# Mutating a nanobody against a fasciclin protein

The target, a Beta-Ig-H3/fasciclin protein from Nitzschia inconspicua, offers a site made largely of loops, where acidic side chains and exposed backbone lie beside aromatic and greasy groups. A binder must satisfy the polar atoms while fitting closely against their nonpolar neighbours.

Target sequence: MRFFNTVASSFFVATIFLVSSLPAYAQSVFDVISNDPQLTILRTYLATTPGLTNRLRSSTDITIFAPTNQAFANVANVDLSRGQIAQILRYHFVPSGEFLASDISDGLQLRSAFQSERLNFQVNSTGVFVNNFSQVVQPNMMASNGVIHKIGNTPALPRTILAALNR

Starting nanobody: QVQLVESGGGLVQAGGSLRLSCAASGFTGKVWRMEWYRQAPGKEREGVALIFPNGHGTRYADSVKGRFTISRDNAKNTVYLQMNSLKPEDTAVYYCNVREKFRGGKTKDYWGQGTQVTVSA

In silico complex, binder last:
Amino acid sequence: MRFFNTVASSFFVATIFLVSSLPAYAQSVFDVISNDPQLTILRTYLATTPGLTNRLRSSTDITIFAPTNQAFANVANVDLSRGQIAQILRYHFVPSGEFLASDISDGLQLRSAFQSERLNFQVNSTGVFVNNFSQVVQPNMMASNGVIHKIGNTPALPRTILAALNR
Amino acid sequence: QVQLVESGGGLVQAGGSLRLSCAASGFTGKVWRMEWYRQAPGKEREGVALIFPNGHGTRYADSVKGRFTISRDNAKNTVYLQMNSLKPEDTAVYYCNVREKFRGGKTKDYWGQGTQVTVSA
């Protein structure tokens, strides 16, 4: 069942491809990200990644680990191409299910949307970590079609990008 | 077998109140998000309110904010819609939607048969 989104902010309608608007309560994962002031860098990158953006709007049973503006700032000195950024965004997307923080056990592996490369999870008394170091700082942001977990310290990087950066 | 039993619809004058209930049973997974939808004659079905389990929040359509309240009793797997200050434009068949959540992050939706709400001027 689909709803039209209504954008409440003052900006030019001509930049929006939406012919319809959803009621405010029916926010997709994309809508929740788009309205979060800590995720504005992520939103900017998503604007140039339309395949992933469409999945965040309309796919069901999805999970995304959303890097905050601070997480992106902490890797600002890394010279990443637009293509590498898109790969990182897909690496943070788990299309196979809606995984709350309580569904993530220590040692869990989930396949990402980037070539099915795995995210590896660690869970301890201080929190939930991706690949031992990327920490979930705000879990369980619920949307109509999935769940968002904010990553606060650094984005997770797939192995191919890590290898390219470290030689 | 999953069963959704809706009740509480009826005829009411504008300004009046109704309380809808939907009792859900027969799930093998967790009863997850519960919602109310409505469909007026000649219109598409639209979402009215939703509630997540365990305090993860509620959301409302703009047309019902401040007038309708969704709540749930997790022990009974029952969702309620308290409808106050009813208007003729609230006239519709109201549907319960319950999402079942399984291990591995998959979900399945179930729909009730609907209950008629008619608000006379």

All structures here are models, and computation, not experiment, decides whether a mutation strengthens, weakens or maintains binding. Numbering runs sequentially along each chain, without an antibody scheme. Every mutant is made from, and compared with, the current lead, initially the starting nanobody.

## 1. G47L

The framework mutation G47L is predicted to bind worse. Glycine only grazes the target's F3 and Y25, and with leucine the model finds no reliable binding arrangement. There may be little room for a side chain here.

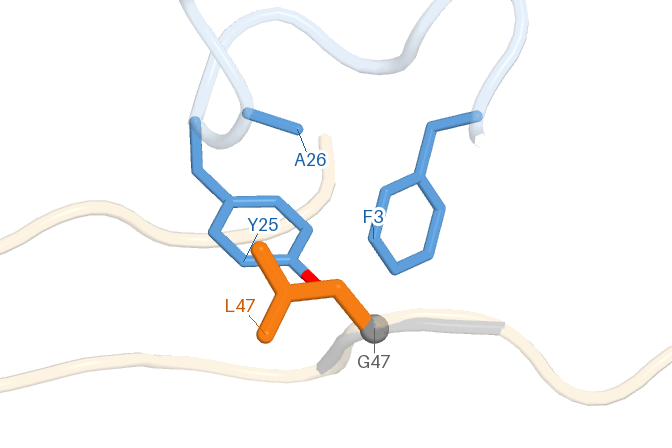
G47L overlaid on the lead's pose near target F3, Y25 and A26, with the old side chain gray, the new one orange and target residues blue. In every panel, a dashed line is a polar contact in that particular model; the text follows the consensus of the predictions, so the two can differ.

## 2. G47R, F52W, K101R

Combining G47R with F52W in CDR2 and K101R in CDR3 gives worse predicted binding. In the lead, F52 rests against target M142, while K101 hydrogen-bonds to the backbone of target E98 and forms a salt bridge with target D103. The mutant cannot be placed with confidence, and any of the enlarged side chains could be responsible.

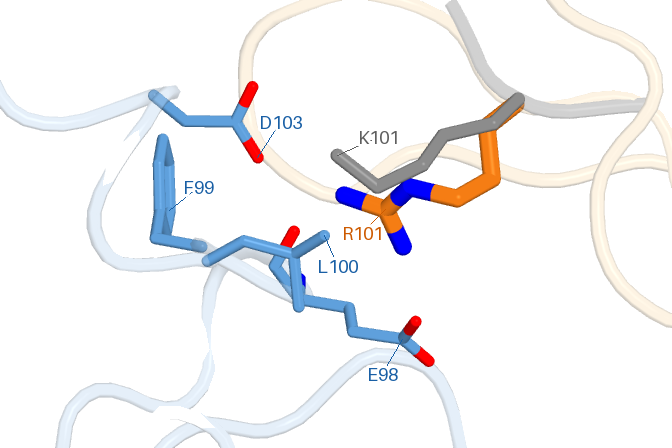
K101R overlaid on the lead's pose near target E98, L100 and D103.

## 3. K30E, V48M

With K30E in CDR1 and V48M in the framework, the nanobody is predicted to bind far better. Position 30 has no stable target contact before or after, and position 48 still only brushes target Y25. The nanobody shifts, however, and its E35 gains a hydrogen bond to that tyrosine. The benefit may be indirect and cannot be assigned to either mutation. Both enter the current lead.

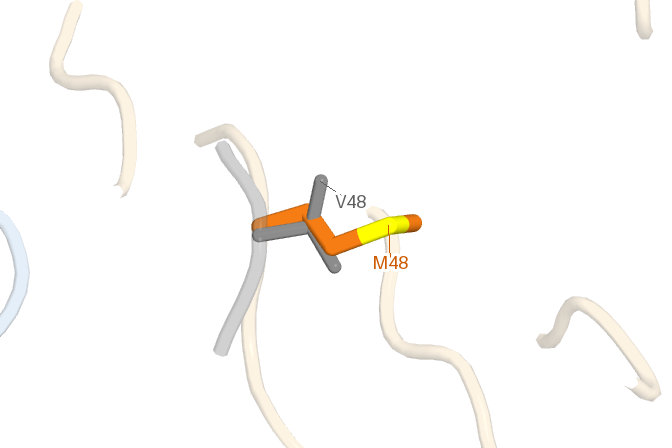
V48M, with no target residue close enough to draw.

## 4. M48V, K106E

Reverting M48V while adding K106E in CDR3 makes predicted binding far worse. The lead's K106 donates a hydrogen bond to the backbone of target S96, which glutamate's side chain cannot do. No dependable complex emerges, though losing the methionine may also contribute.

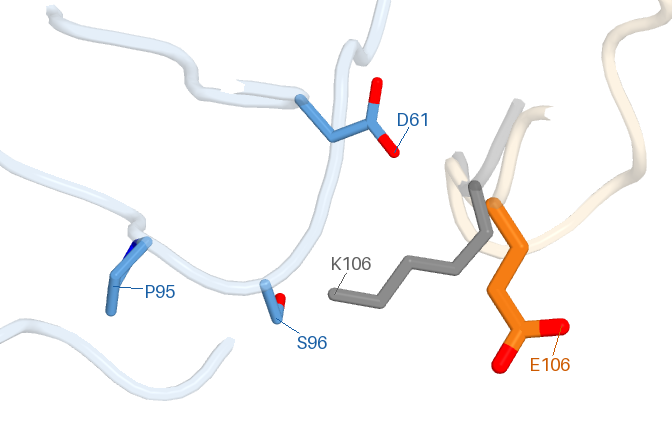
K106E overlaid on the lead's pose near target D61, P95 and S96.

## 5. F52I, K101R, G105R

The mutant carrying F52I, K101R and G105R is predicted to bind far worse. Its placement is uncertain, so new contacts cannot be read. Besides altering the residues facing target M142 and D103, it replaces a CDR3 glycine that pairs backbone to backbone with target E98. Such a close approach may depend on glycine's small size.

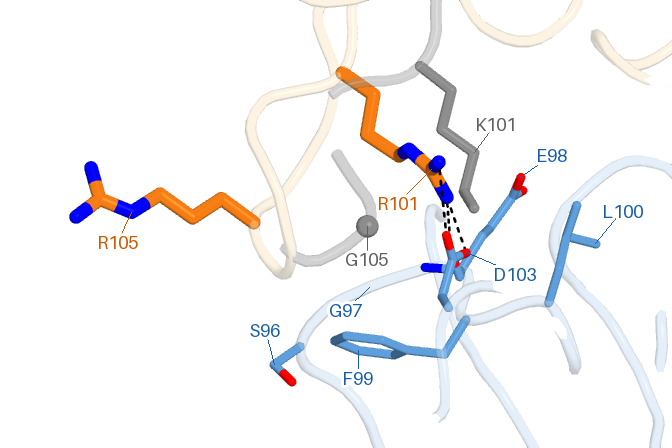
K101R and G105R near target S96, E98, L100 and D103.

## 6. G47K

G47K alone is expected to bind far worse. Glycine's light touch on target Y25 gives way to an unresolved binding arrangement. Charged lysine and nonpolar leucine both fare poorly, suggesting a limit on size or backbone geometry.

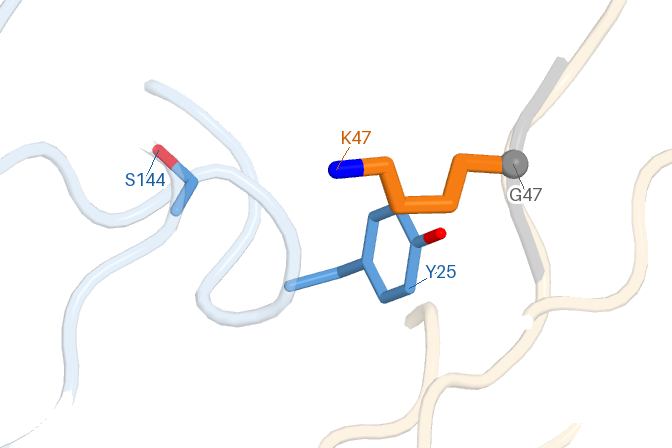
G47K overlaid on the lead's pose near target Y25 and S144.

## 7. G47A, L50F, R99Y

Together, G47A, L50F in CDR2 and R99Y in CDR3 give far worse predicted binding. The lead's L50 lies against target Y25, and its R99 skims target S144. Added bulk at 47 and 50 could crowd the tyrosine, but without a trustworthy model the effects cannot be separated.

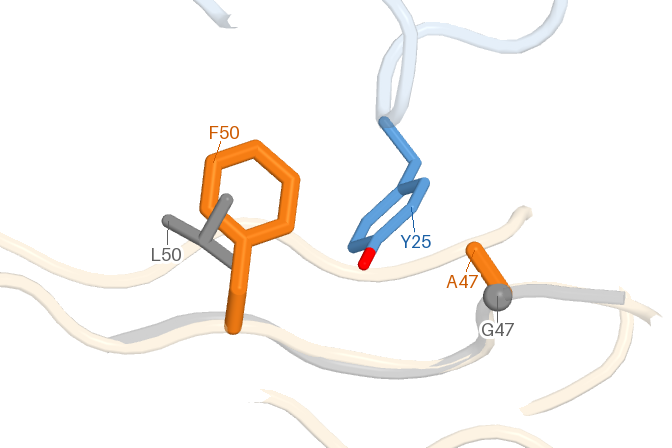
L50F and G47A overlaid on the lead's pose near target Y25.

## 8. K101R

On its own, K101R is predicted to bind better. Arginine keeps the salt bridge to target D103 and now leans on target L100, giving up lysine's hydrogen bond to the target E98 backbone. Elsewhere, the nanobody's W32 loses its hydrogen bond to E98, and its H56 loses contact with target M142.

Arginine's broad, flat tip plausibly suits an acid beside a nonpolar surface. R101 joins the current lead, and its success suggests that the accompanying mutations hurt mutants 2 and 5.

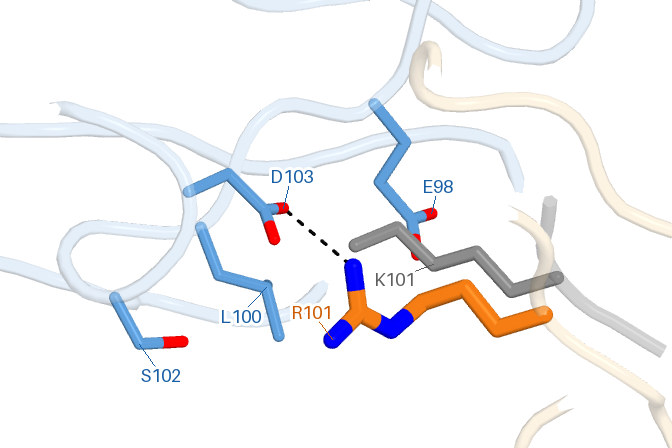
K101R near target E98, L100, S102 and D103.

## 9. M48I, R101W, G105T

Predicted binding is far worse with M48I, R101W and G105T, and no convincing complex forms. Tryptophan cannot replace arginine's salt bridge to target D103, and branched threonine may disturb the backbone pairing with target E98. Either is a plausible cause, as is the change at 48.

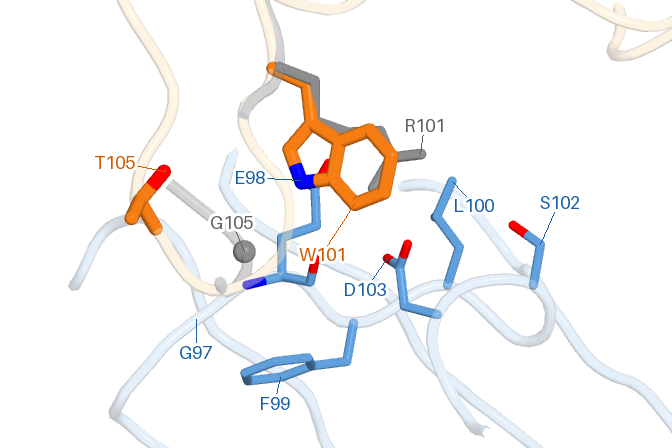
R101W and G105T overlaid on the lead's pose near target E98, L100 and D103.

## 10. T107P

The CDR3 mutation T107P is predicted to bind far worse. Threonine hydrogen-bonds to target D61 through both backbone and side chain. Proline, lacking an amide hydrogen and a hydroxyl, merely rests against target T60 and D61.

As the nanobody shifts, its R33 gains a salt bridge to target E98 and hydrogen bonds to the target backbone at A143 and G146. These apparently cannot offset the losses, which include G105's pairing with E98 and the packing of W32 and R101 on target M142 and L100, respectively.

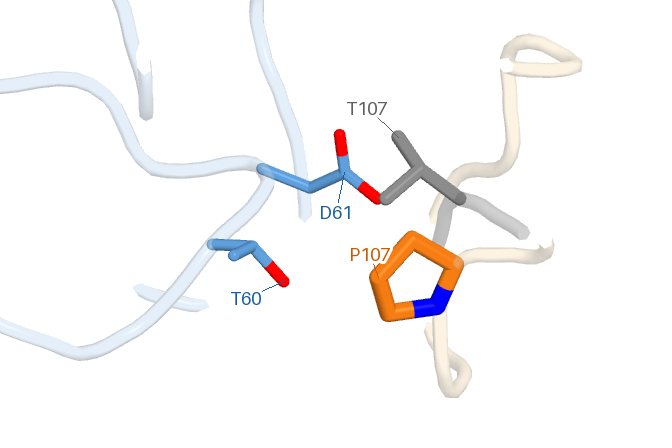
T107P near target T60 and D61, with the old binder overlaid on the new pose.

## 11. K108R

K108R in CDR3 leaves predicted binding about the same. Neither side chain engages the target steadily, and the charge is conserved. The current lead keeps K108.

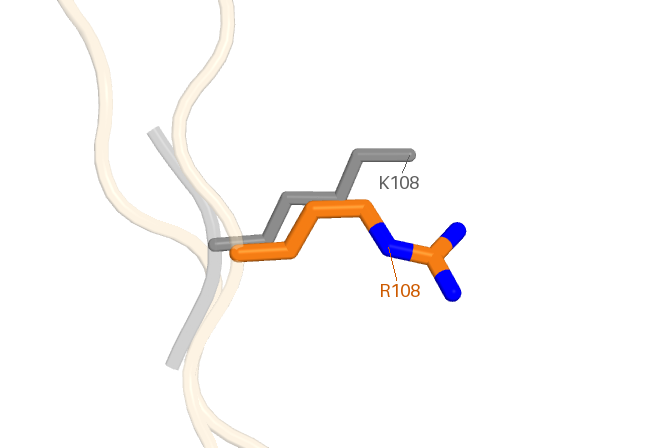
K108R, with no target residue close enough to draw.

## 12. F52I

Tested alone, F52I is expected to bind far worse, with no well-defined complex. Phenylalanine presents a flat ring to target M142, a favorable partner for methionine's sulfur. Isoleucine is also hydrophobic, so shape or aromatic character probably matters here.

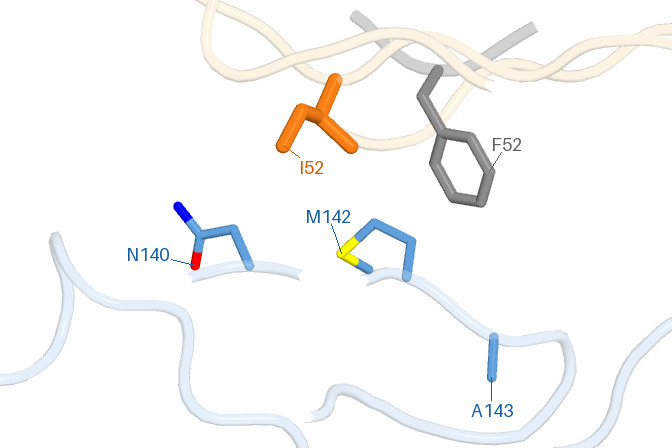
F52I near target N140, M142 and A143.

## 13. G47N, G104K, G105S

Replacing glycines through G47N, G104K and G105S yields far worse predicted binding. The lead's G104, in CDR3, sits at the edge of target S96, G97 and F99. The mutant has no reliable placement, and since it also alters 47 and 105, it says little about 104 itself.

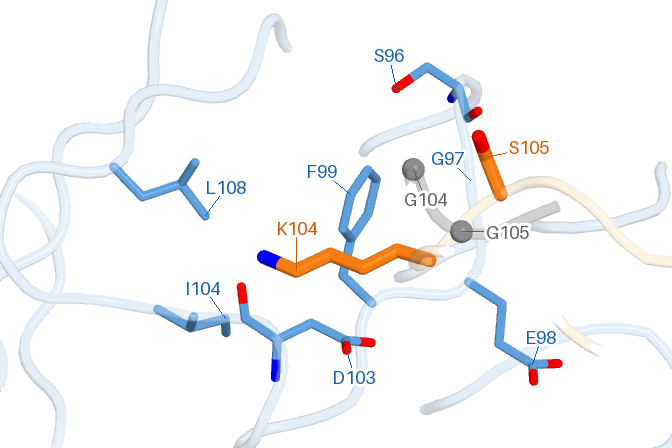
G104K and G105S overlaid on the lead's pose near target S96, G97, E98 and F99.

## 14. N54L, G104F, D109S

With N54L in CDR2 and G104F and D109S in CDR3, the nanobody is predicted to bind better. L54 now grazes target L100, F104 keeps glycine's marginal contacts, and position 109 still has no steady partner.

The nanobody shifts, and its R33 gains a salt bridge to target E98, a hydrogen bond to the target A143 backbone and packing against target S144. Its R59 and R99 lose hydrogen bonds to the target backbone, and R101 leaves L100. The repositioning may explain the gain, but no single mutation can be credited. All three enter the current lead.

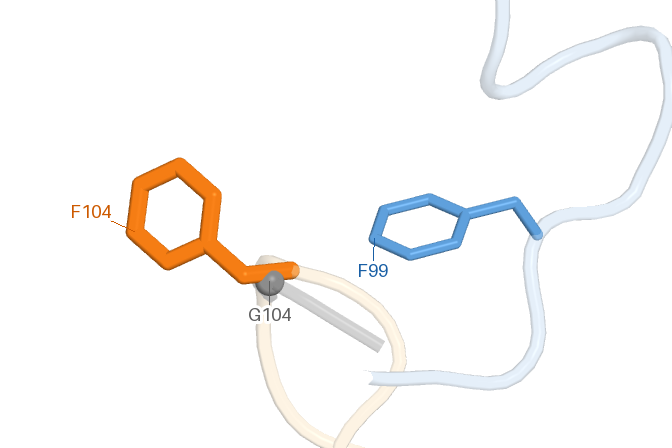
G104F near target F99, with the old binder overlaid on the new pose.

## 15. L54R, R101K, S109D

L54R, with the reversions R101K and S109D, is predicted to bind far worse. R54 gains a hydrogen bond to target S102 and a salt bridge to target D103, while K101 keeps arginine's bonds to target E98 and D103.

The nanobody moves, and its R99 pairs with target D61. Meanwhile its P53 leaves target M142, K106 loses its bond to target S96, and T107 loses its backbone bond to D61. The extra salt bridges seem not to compensate for the disturbed fit.

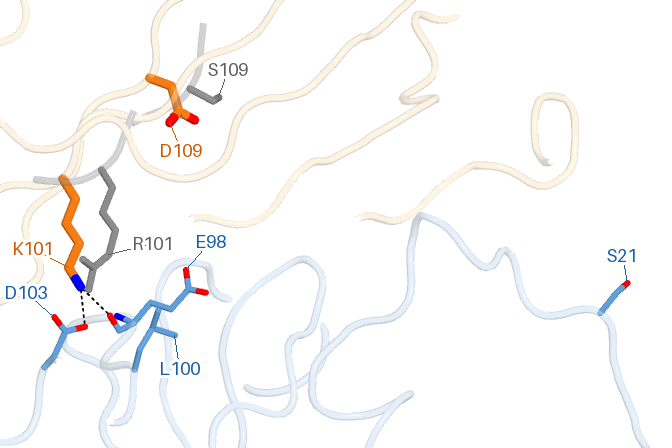
R101K and S109D near target E98, L100 and D103.

## 16. G47W, R99L

The pair G47W and R99L gives far worse predicted binding and no credible complex. The lead's R99 only brushes target D61. Tryptophan near target Y25 fits the pattern of poorly tolerated side chains at 47, although losing the arginine may also matter.

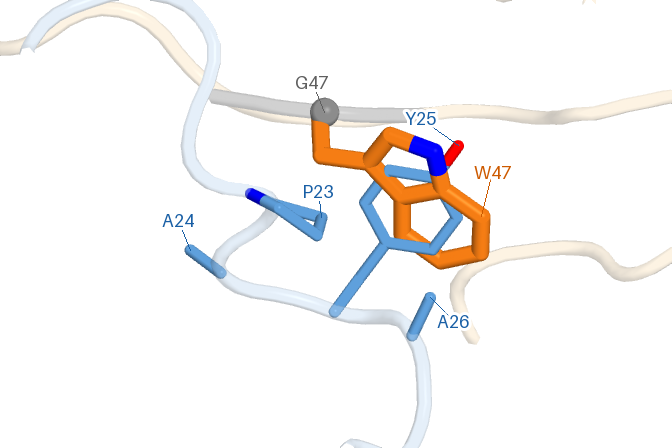
G47W overlaid on the lead's pose near target P23, A24, Y25 and A26.

## What this target wants

The best design is mutant 14, carrying K30E, V48M, N54L, K101R, G104F and D109S. It is predicted to bind far better than the starting nanobody, with a confidently modelled interface.

Final nanobody: QVQLVESGGGLVQAGGSLRLSCAASGFTGEVWRMEWYRQAPGKEREGMALIFPLGHGTRYADSVKGRFTISRDNAKNTVYLQMNSLKPEDTAVYYCNVRERFRFGKTKSYWGQGTQVTVSA

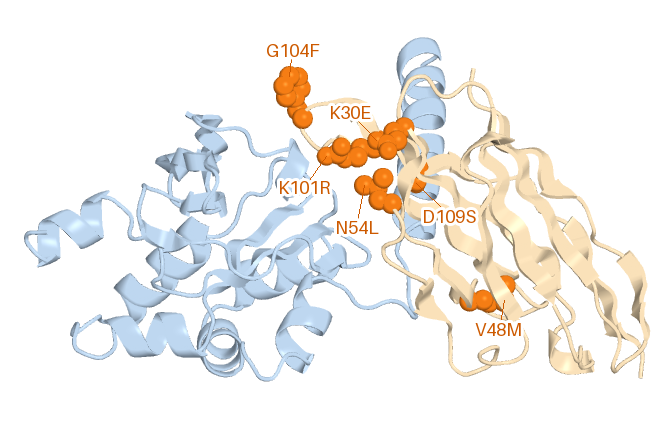
The final complex, with the target pale blue, the binder pale orange and side chains that differ from the start as orange spheres.

The predictions favor positive charge facing the target's acids: arginine at 101 for D103, with R33 reaching E98 and the target backbone at A143, S144 and G146. They also favor a CDR3 that keeps its hydrogen bonds, from G105 to target E98, K106 to target S96 and T107 to target D61. Of these three positions, only 107 is tested alone.

The modelled nonpolar contacts call for phenylalanine at 52, flanked by P53 and H56, against target M142, and for W32 against target L100. Target Y25 is held by the nanobody's L50 and A61, with hydrogen bonds from E35 and the A49 backbone.

The predictions argue against replacing G47, putting isoleucine at 52 or proline at 107, and adding charge pairs at the expense of the existing fit.